Biochemist: How does an antibody grip a surface where glutamates, glutamines and a lysine sit among alanines and leucines? Polar groups need partners when they give up water, while nonpolar ones favor being covered.

The target is bacterial 5-carboxymethyl-2-hydroxymuconate isomerase: MPHCIIEHSDDLDDQQLINAVFEGTLASGLFEEHDIKTRSQAFIHYQSARSRQSFVHVSAKLLDGRTLQQRAKLSQAILAQLQQLHLSAVSLTVEVLEIETASYAKVVLG

The starting antibody Fv is: VH: QVQLVQSGAEVKKPGASVKVSCKASGYNFKDRLIHWVRQAPGQGLEWMGYISPYSDYAKYNEKFKGKATMTSDTSASTAYMELSSLRSDDTAVYYCARMELGIGGFPYWGQGTTVTVSS VL: DIVMTQSPSTLSASVGDRVTITCKASQSIYTNLAWYQQKPGKAPKLLISDASTLQSGVPSRFSGSGSGTEFTLTISSLQPDDFATYFCQQVLPLPLTFGQGTKLEIK

This is the structural model for those sequences.
């Protein structure tokens, strides 16, 4: 159950970023493949330090109960796969957000 | 208990192909990737790629694109790796391996399949 | 690709010795490193995951340390069963890469 949400500047390739974040999340060893949900949103209106430096920011949302070390491994794995894209002049950031299990609801419809 | 059991040794001539199998047991086959690692005689280990039994998606180390084809058969709980256009430098032991949730690296390995390519 | 460099390539030692094998990564891999032991004709055996976590059934004379780009495997008192080849592996980004190996031989 991780939801990986990619926010990025509109000069970057959506599918390329989605594939890298998916691979990193899988490589973390915390989740089964079918539980990983990845999506992106491109921003045309943004500013970084009074400029338009390209950016990628990933919010990896997972149910609570993982240790800090496991959450750090998740962000490290995602960042490492993003770095393998060899993008230039770009800010890459990843955060891990816990979802309260007791208030989370899920159903999968066939 | 997780087990990976590979097919037996193969002797091939240059230009032939070979298909190595890796039968998994002790877990739900669709839940985990099967990785392939090769070891040339007297040499180190090289990661070749993985196959996802869930999605049938294969990811290859760039070095082995066009040489290796990785597939799986969920009904047989078996992963396959086919090597095409064999050359003498494809002579190696080929391993399948699996990771485990929460463990970095490969705690599970097949016994290895020796592929010998000789003229 | 992340290059993993082991040293030494060959190590001669006697039973009871303390031995250390070093692995260097070409860029930071944090603690995402595994160590394996391999004997002739056998598959590699995972000894240590996450740089320092000893695997079940592995003798306590084995230990690992390090983070970032430098890592060590230490055998505190070498036993006859420990003569083998040792590999490190980075497990962070694809492609996964291994060190070239260190052969530990009896003196």
């Amino acid at each position: 159950m991780p939801h990986c949400i990619i926010e990025h500047s509109d000069d970057l390739d959506d599918q390329q970023l989605i594939n890298a974040v998916f691979e990193g999340t899988l490589a973390s060893g915390l989740f089964e493949e079918h539980d990983i949900k990845t999506r992106s949103q491109a921003f045309i209106h943004y500013q970084s330090a009074r400029s338009r430096q390209s950016f990628v920011h990933v919010s990896a949302k997972l149910l609570d109960g993982r240790t800090l070390q496991q959450r750090a491994k998740l962000s490290q794995a995602i960042l490492a796969q993003l770095q393998q894209l060899h993008l230039s002049a770009v800010s890459l950031t990843v955060e891990v957000l816990e979802i309260e299990t007791a208030s989370y609801a899920k159903v999968v419809l066939g | 208990q997780v087990q990976l059991v590979q097919s037996g040794a193969e002797v091939k001539k240059p230009g032939a192909s070979v298909k190595v199998s890796c039968k998994a047991s002790g877990y739900n086959f669709k839940d985990r990737l099967i990785h392939w690692v090769r070891q040339a005689p007297g040499q180190g280990l090289e990661w070749m790629g993985y196959i996802s039994p869930y999605s049938d998606y294969a990811k290859y180390n760039e070095k082995f694109k066009g040489k290796a084809t990785m597939t799986s058969d969920t009904s047989a709980s078996t992963a396959y790796m086919e090597l095409s256009s064999l050359r003498s430098d494809d002579t190696a032991v080929y391993y399948c391996a699996r990771m485990e949730l929460g463990i970095g690296g490969f705690p599970y390995w097949g016994q290895g399949t020796t592929v010998t390519v000789s003229s | 690709d992340i290059v993993m460099t082991q040293s030494p390539s060959t190590l001669s030692a006697s039973v009871g010795d303390r031995v250390t094998i070093t692995c260097k990564a070409s860029q930071s891999i944090y603690t995402n490193l595994a160590w394996y032991q391999q004997k002739p004709g056998k598959a590699p055996k995972l000894l240590i995951s996450d740089a320092s976590t000893l695997q079940s059934g592995v003798p306590s004379r084995f230990s690992g340390s390090g983070s970032g780009t430098e890592f060590t495997l230490t055998i505190s008192s070498l036993q006859p069963d420990d003569f083998a080849t040792y590999f490190c592996q980075q497990v962070l980004p694809l492609p996964l890469t291994f060190g070239q190996g260190t052969k530990l031989e009896i003196k």

Structural biologist: Every structure and binding outcome here is computed rather than measured. H: and L: mark the antibody's heavy and light chains, target residues carry no prefix, and numbering runs sequentially along each chain.

Biochemist: H:Tyr50 lies against Glu23 and hydrogen-bonds to it. Would H:Y50A be a step backward?

Structural biologist: Yes, predicted binding worsens. The variant has no reliable pose, but losing both ring and hydroxyl is a plausible cause.

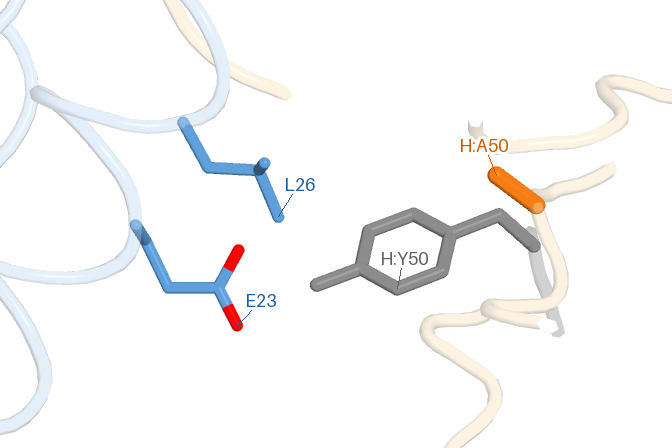
H:Y50A beside Glu23 and Leu26, with the old side chain gray, the new one orange and target residues blue. Each close-up shows one of several predicted models, with close polar atoms joined by dashes; some don't hold up in repeat predictions, and the text doesn't count them.

Biochemist: H:Leu101 rests on Leu30 and Phe31. True or false: H:L101S costs some binding.

Structural biologist: False; predicted binding is about the same. Serine hydrogen-bonds to the Gly29 backbone, perhaps offsetting the loss of the leucine's packing, the H:Arg32 salt bridge to Glu32 and the H:Gly102 bond to Gly29. Leucine stays.

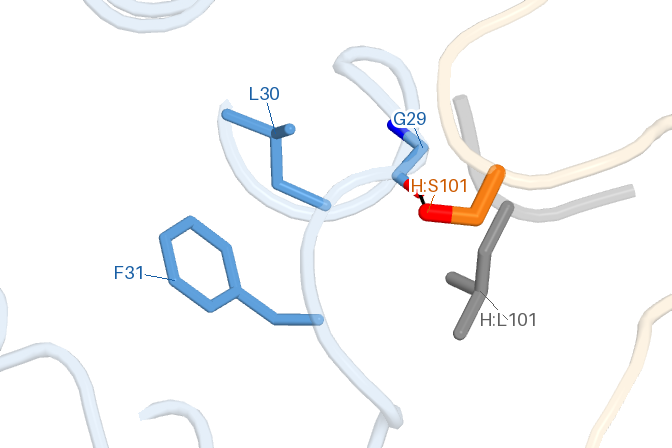
H:L101S with Gly29, Leu30 and Phe31.

Biochemist: L:Leu92 touches Gln76, Ala77 and Ala80. What is the expected effect of L:L92D?

Structural biologist: It is expected to diminish binding greatly. The pose is uncertain, but a carboxylate probably finds little compensation for shedding water beside two alanines.

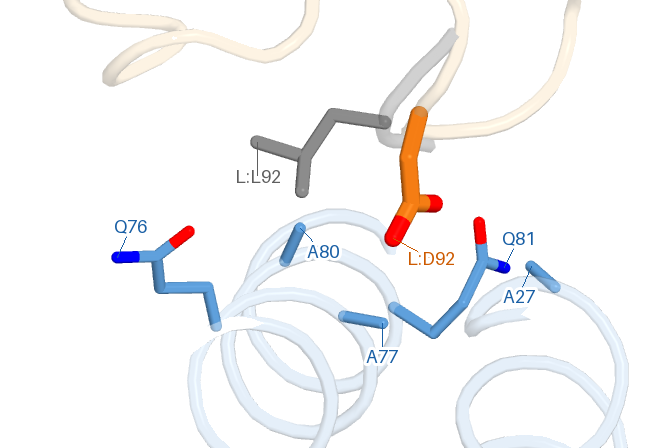
L:L92D laid onto the earlier pose, near Gln76, Ala77 and Ala80.

Biochemist: Would H:Y50T, replacing the tyrosine at Glu23 with a smaller hydroxyl-bearing residue, be a setback?

Structural biologist: Yes, modelled binding worsens. Threonine makes no consistent target contact, and L:Leu94 loses touch with Glu23. Like alanine, it seems too short to replace tyrosine.

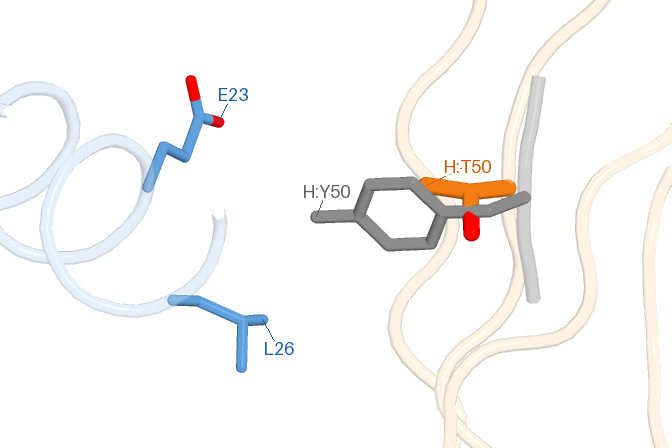
H:Y50T with Glu23 and Leu26.

Biochemist: H:Ser52 hydrogen-bonds to Glu33. True or false: H:S52Y sacrifices binding.

Structural biologist: True, and the predicted loss is large. No dependable pose emerges; the ring may be too bulky for a place where serine already reaches its partner.

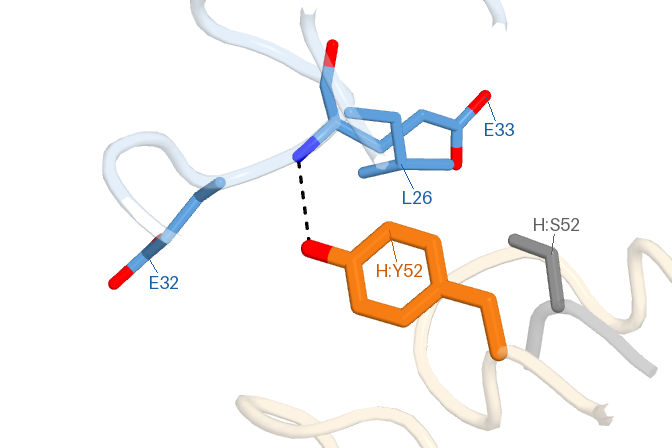
H:S52Y with Leu26, Glu32 and Glu33.

Biochemist: Back to L:Leu92, against Gln76, Ala77 and Ala80. What should I expect from L:L92E?

Structural biologist: Much weaker predicted binding. The complex cannot be placed with confidence, but both acids faring badly suggests that negative charge suits this patch poorly at either length.

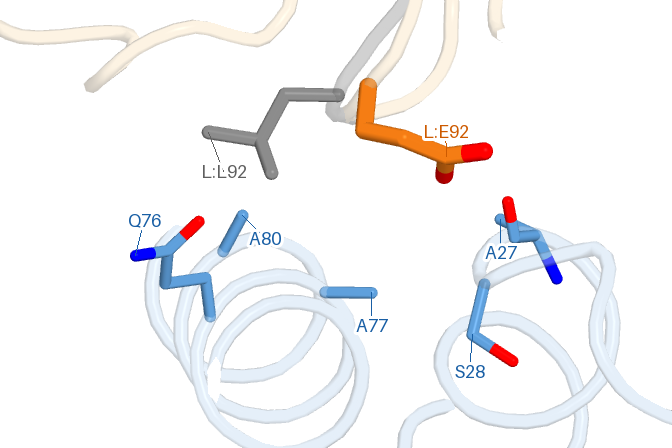
L:L92E laid onto the earlier pose, near Gln76, Ala77 and Ala80.

Biochemist: H:S52K exchanges the hydroxyl bonded to Glu33 for a positive charge. Is that a step backward?

Structural biologist: Yes, a long one in predicted binding, and the pose is unresolved. Despite the complementary charge, lysine may need more room than this position offers.

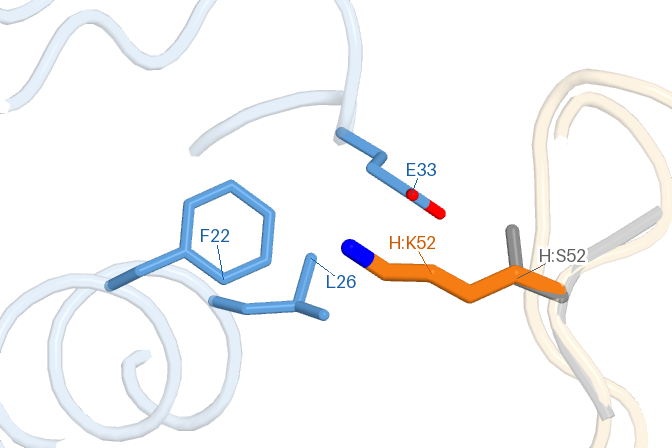
H:S52K laid onto the earlier pose, near Phe22, Leu26 and Glu33.

Biochemist: True or false: H:S52G, removing that side chain opposite Glu33 altogether, costs binding.

Structural biologist: True, computed binding falls, though less than with tyrosine or lysine. Without a trustworthy pose, I can only infer that losing serine's hydrogen bond hurts and that added bulk hurts further.

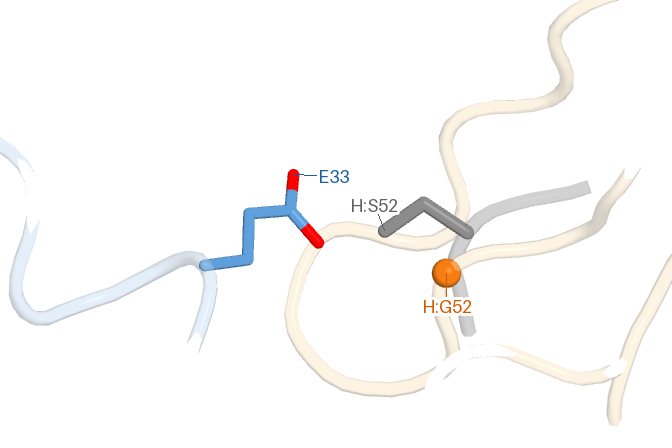
H:S52G with Glu33.

Biochemist: H:Ser55 also hydrogen-bonds to Glu33. Briefly, what is the expected effect of H:S55N?

Structural biologist: Binding is expected to drop sharply, with no convincing pose. Asparagine can donate hydrogen bonds, but perhaps not with the geometry Glu33 requires. The starting Fv remains the best design so far.

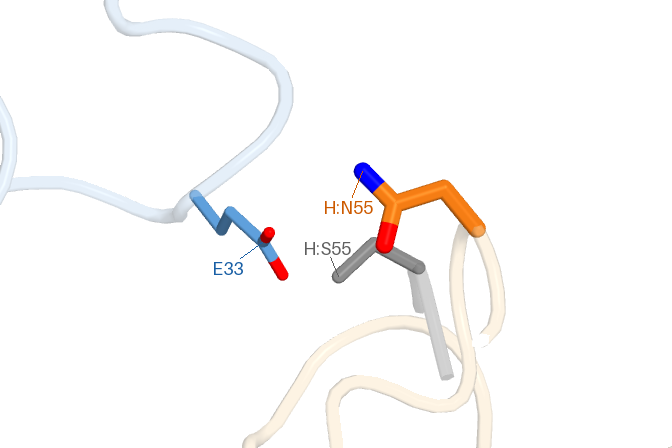
H:S55N with Glu33.

Biochemist: L:Asn32 hydrogen-bonds to Gln76. Would L:N32F set the binder back?

Structural biologist: No, it is a predicted step forward. The ring lies across Lys73, Gln76 and Ala77, and covering their nonpolar parts probably outweighs the lost bond. Elsewhere, L:Pro93 gains contact with Gln81, H:Leu101 leaves Leu30, and L:Leu94 loses its backbone hydrogen bond to Gln84. This variant becomes the best design so far.

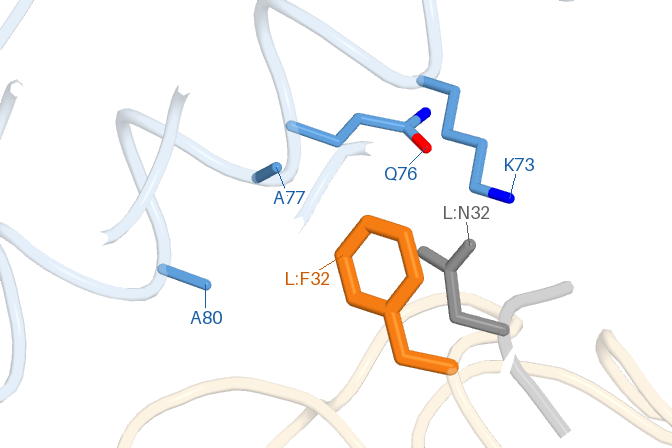
L:N32F with Lys73, Gln76, Ala77 and Ala80.

Biochemist: In that design, H:Leu33 only grazes Leu26 and Glu33. True or false: H:L33I loses binding.

Structural biologist: False; modelled binding is retained. Isoleucine settles against Leu26, but such similar side chains apparently serve about equally well. The edit is not carried forward.

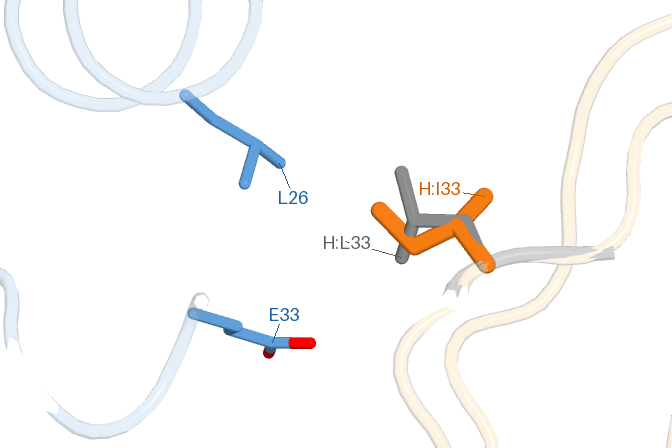
H:L33I with Leu26 and Glu33.

Biochemist: H:Gly104 just brushes Lys73. What is the forecast for H:G104E?

Structural biologist: Essentially no effect on expected binding. Glutamate forms a salt bridge with Lys73, but the cost of desolvating the charges may cancel the attraction. This edit is left out.

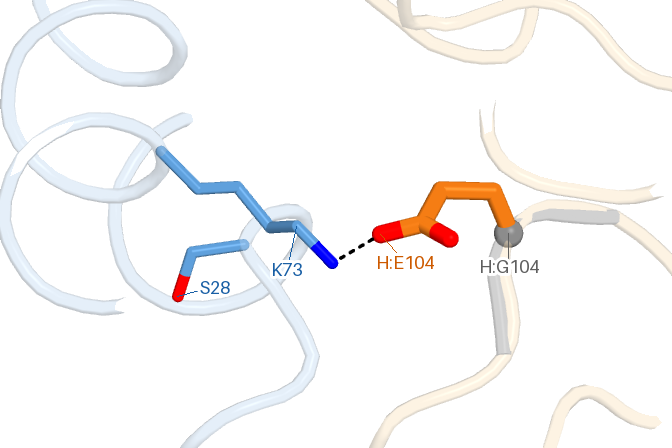
H:G104E with Ser28 and Lys73.

Biochemist: H:Gly102 and Gly29 share a hydrogen bond between their backbones. Would H:G102Y be a step backward?

Structural biologist: Yes, predicted binding worsens. Tyrosine contacts Leu30, but the backbone bond is gone. Glycine may permit a loop shape that tyrosine disfavors, and it stays.

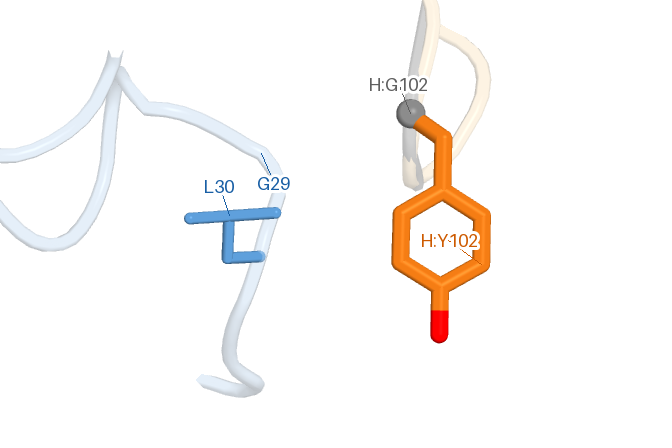
H:G102Y with Gly29 and Leu30.

Biochemist: Return to H:Gly104 and its faint contact with Lys73. True or false: H:G104L costs binding.

Structural biologist: False; it gains predicted binding. Leucine only skims Ala27, Ser28 and Gly29, so its own contacts hardly explain that. H:Leu101 picks up contact with Phe31, which may point to an indirect effect on the loop. The edit joins L:N32F in the best design so far.

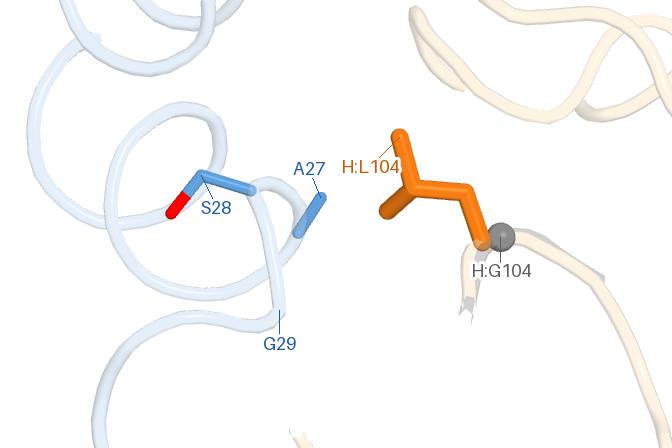
H:G104L with Ala27, Ser28 and Gly29.

Biochemist: L:Pro93 sits against Ala80, Gln81 and Gln84. What is the expected effect of L:P93V?

Structural biologist: It is expected to enhance binding, and it is kept. Valine touches Ala80 and Gln84. Elsewhere, H:Leu101 gains contact with Glu32, H:Leu104 with Lys73 and L:Leu92 with Ala80, while L:Leu92 leaves Ala27 and L:Leu94 loses its backbone hydrogen bond to Gln81. Freeing the backbone from proline's ring may let the interface settle differently.

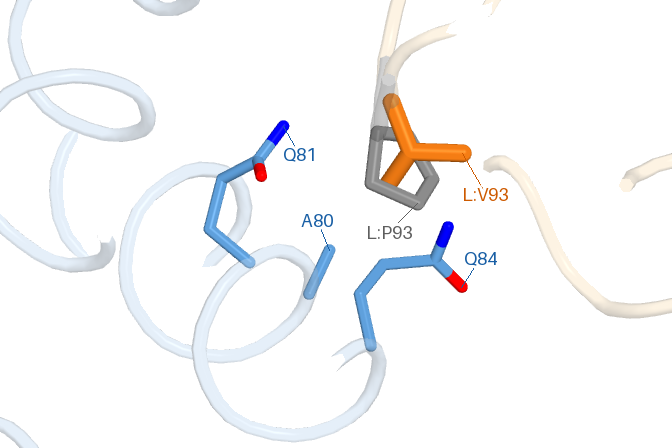
L:P93V with Ala80, Gln81 and Gln84.

Biochemist: Which design comes out best overall?

Structural biologist: The one carrying L:N32F, H:G104L and L:P93V. It is predicted to bind far better than the start, and its interface is modelled with confidence.

Its sequence is: VH: QVQLVQSGAEVKKPGASVKVSCKASGYNFKDRLIHWVRQAPGQGLEWMGYISPYSDYAKYNEKFKGKATMTSDTSASTAYMELSSLRSDDTAVYYCARMELGILGFPYWGQGTTVTVSS VL: DIVMTQSPSTLSASVGDRVTITCKASQSIYTFLAWYQQKPGKAPKLLISDASTLQSGVPSRFSGSGSGTEFTLTISSLQPDDFATYFCQQVLVLPLTFGQGTKLEIK

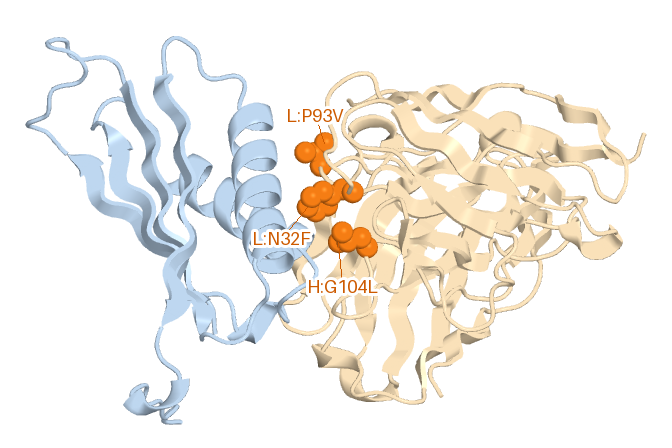
The whole final complex, with the target pale blue, the binder pale orange and side chains that differ from the start as orange spheres.

Biochemist: So what does this target want from a binder?

Structural biologist: Along the helix from Lys73 to Gln84, the predictions favor nonpolar cover: an aromatic ring at L:Phe32, and aliphatic side chains at L:Leu92, L:Val93 and H:Leu104. Polar groups there still have partners. Lys73 forms a salt bridge with L:Asp50 and a hydrogen bond with L:Thr31, and Gln84 bonds to the L:Leu94 backbone, though no variant changes those antibody positions.

At the glutamates, the predictions favor hydroxyls with a particular reach: long H:Tyr50 for Glu23, and small H:Ser52 and H:Ser55 for Glu33. They also favor keeping H:Gly102, whose backbone pairs with Gly29.

They argue against acids in place of L:Leu92, short replacements for H:Tyr50, enlarging either serine, stripping the side chain from H:Ser52, and a bulky ring in place of H:Gly102.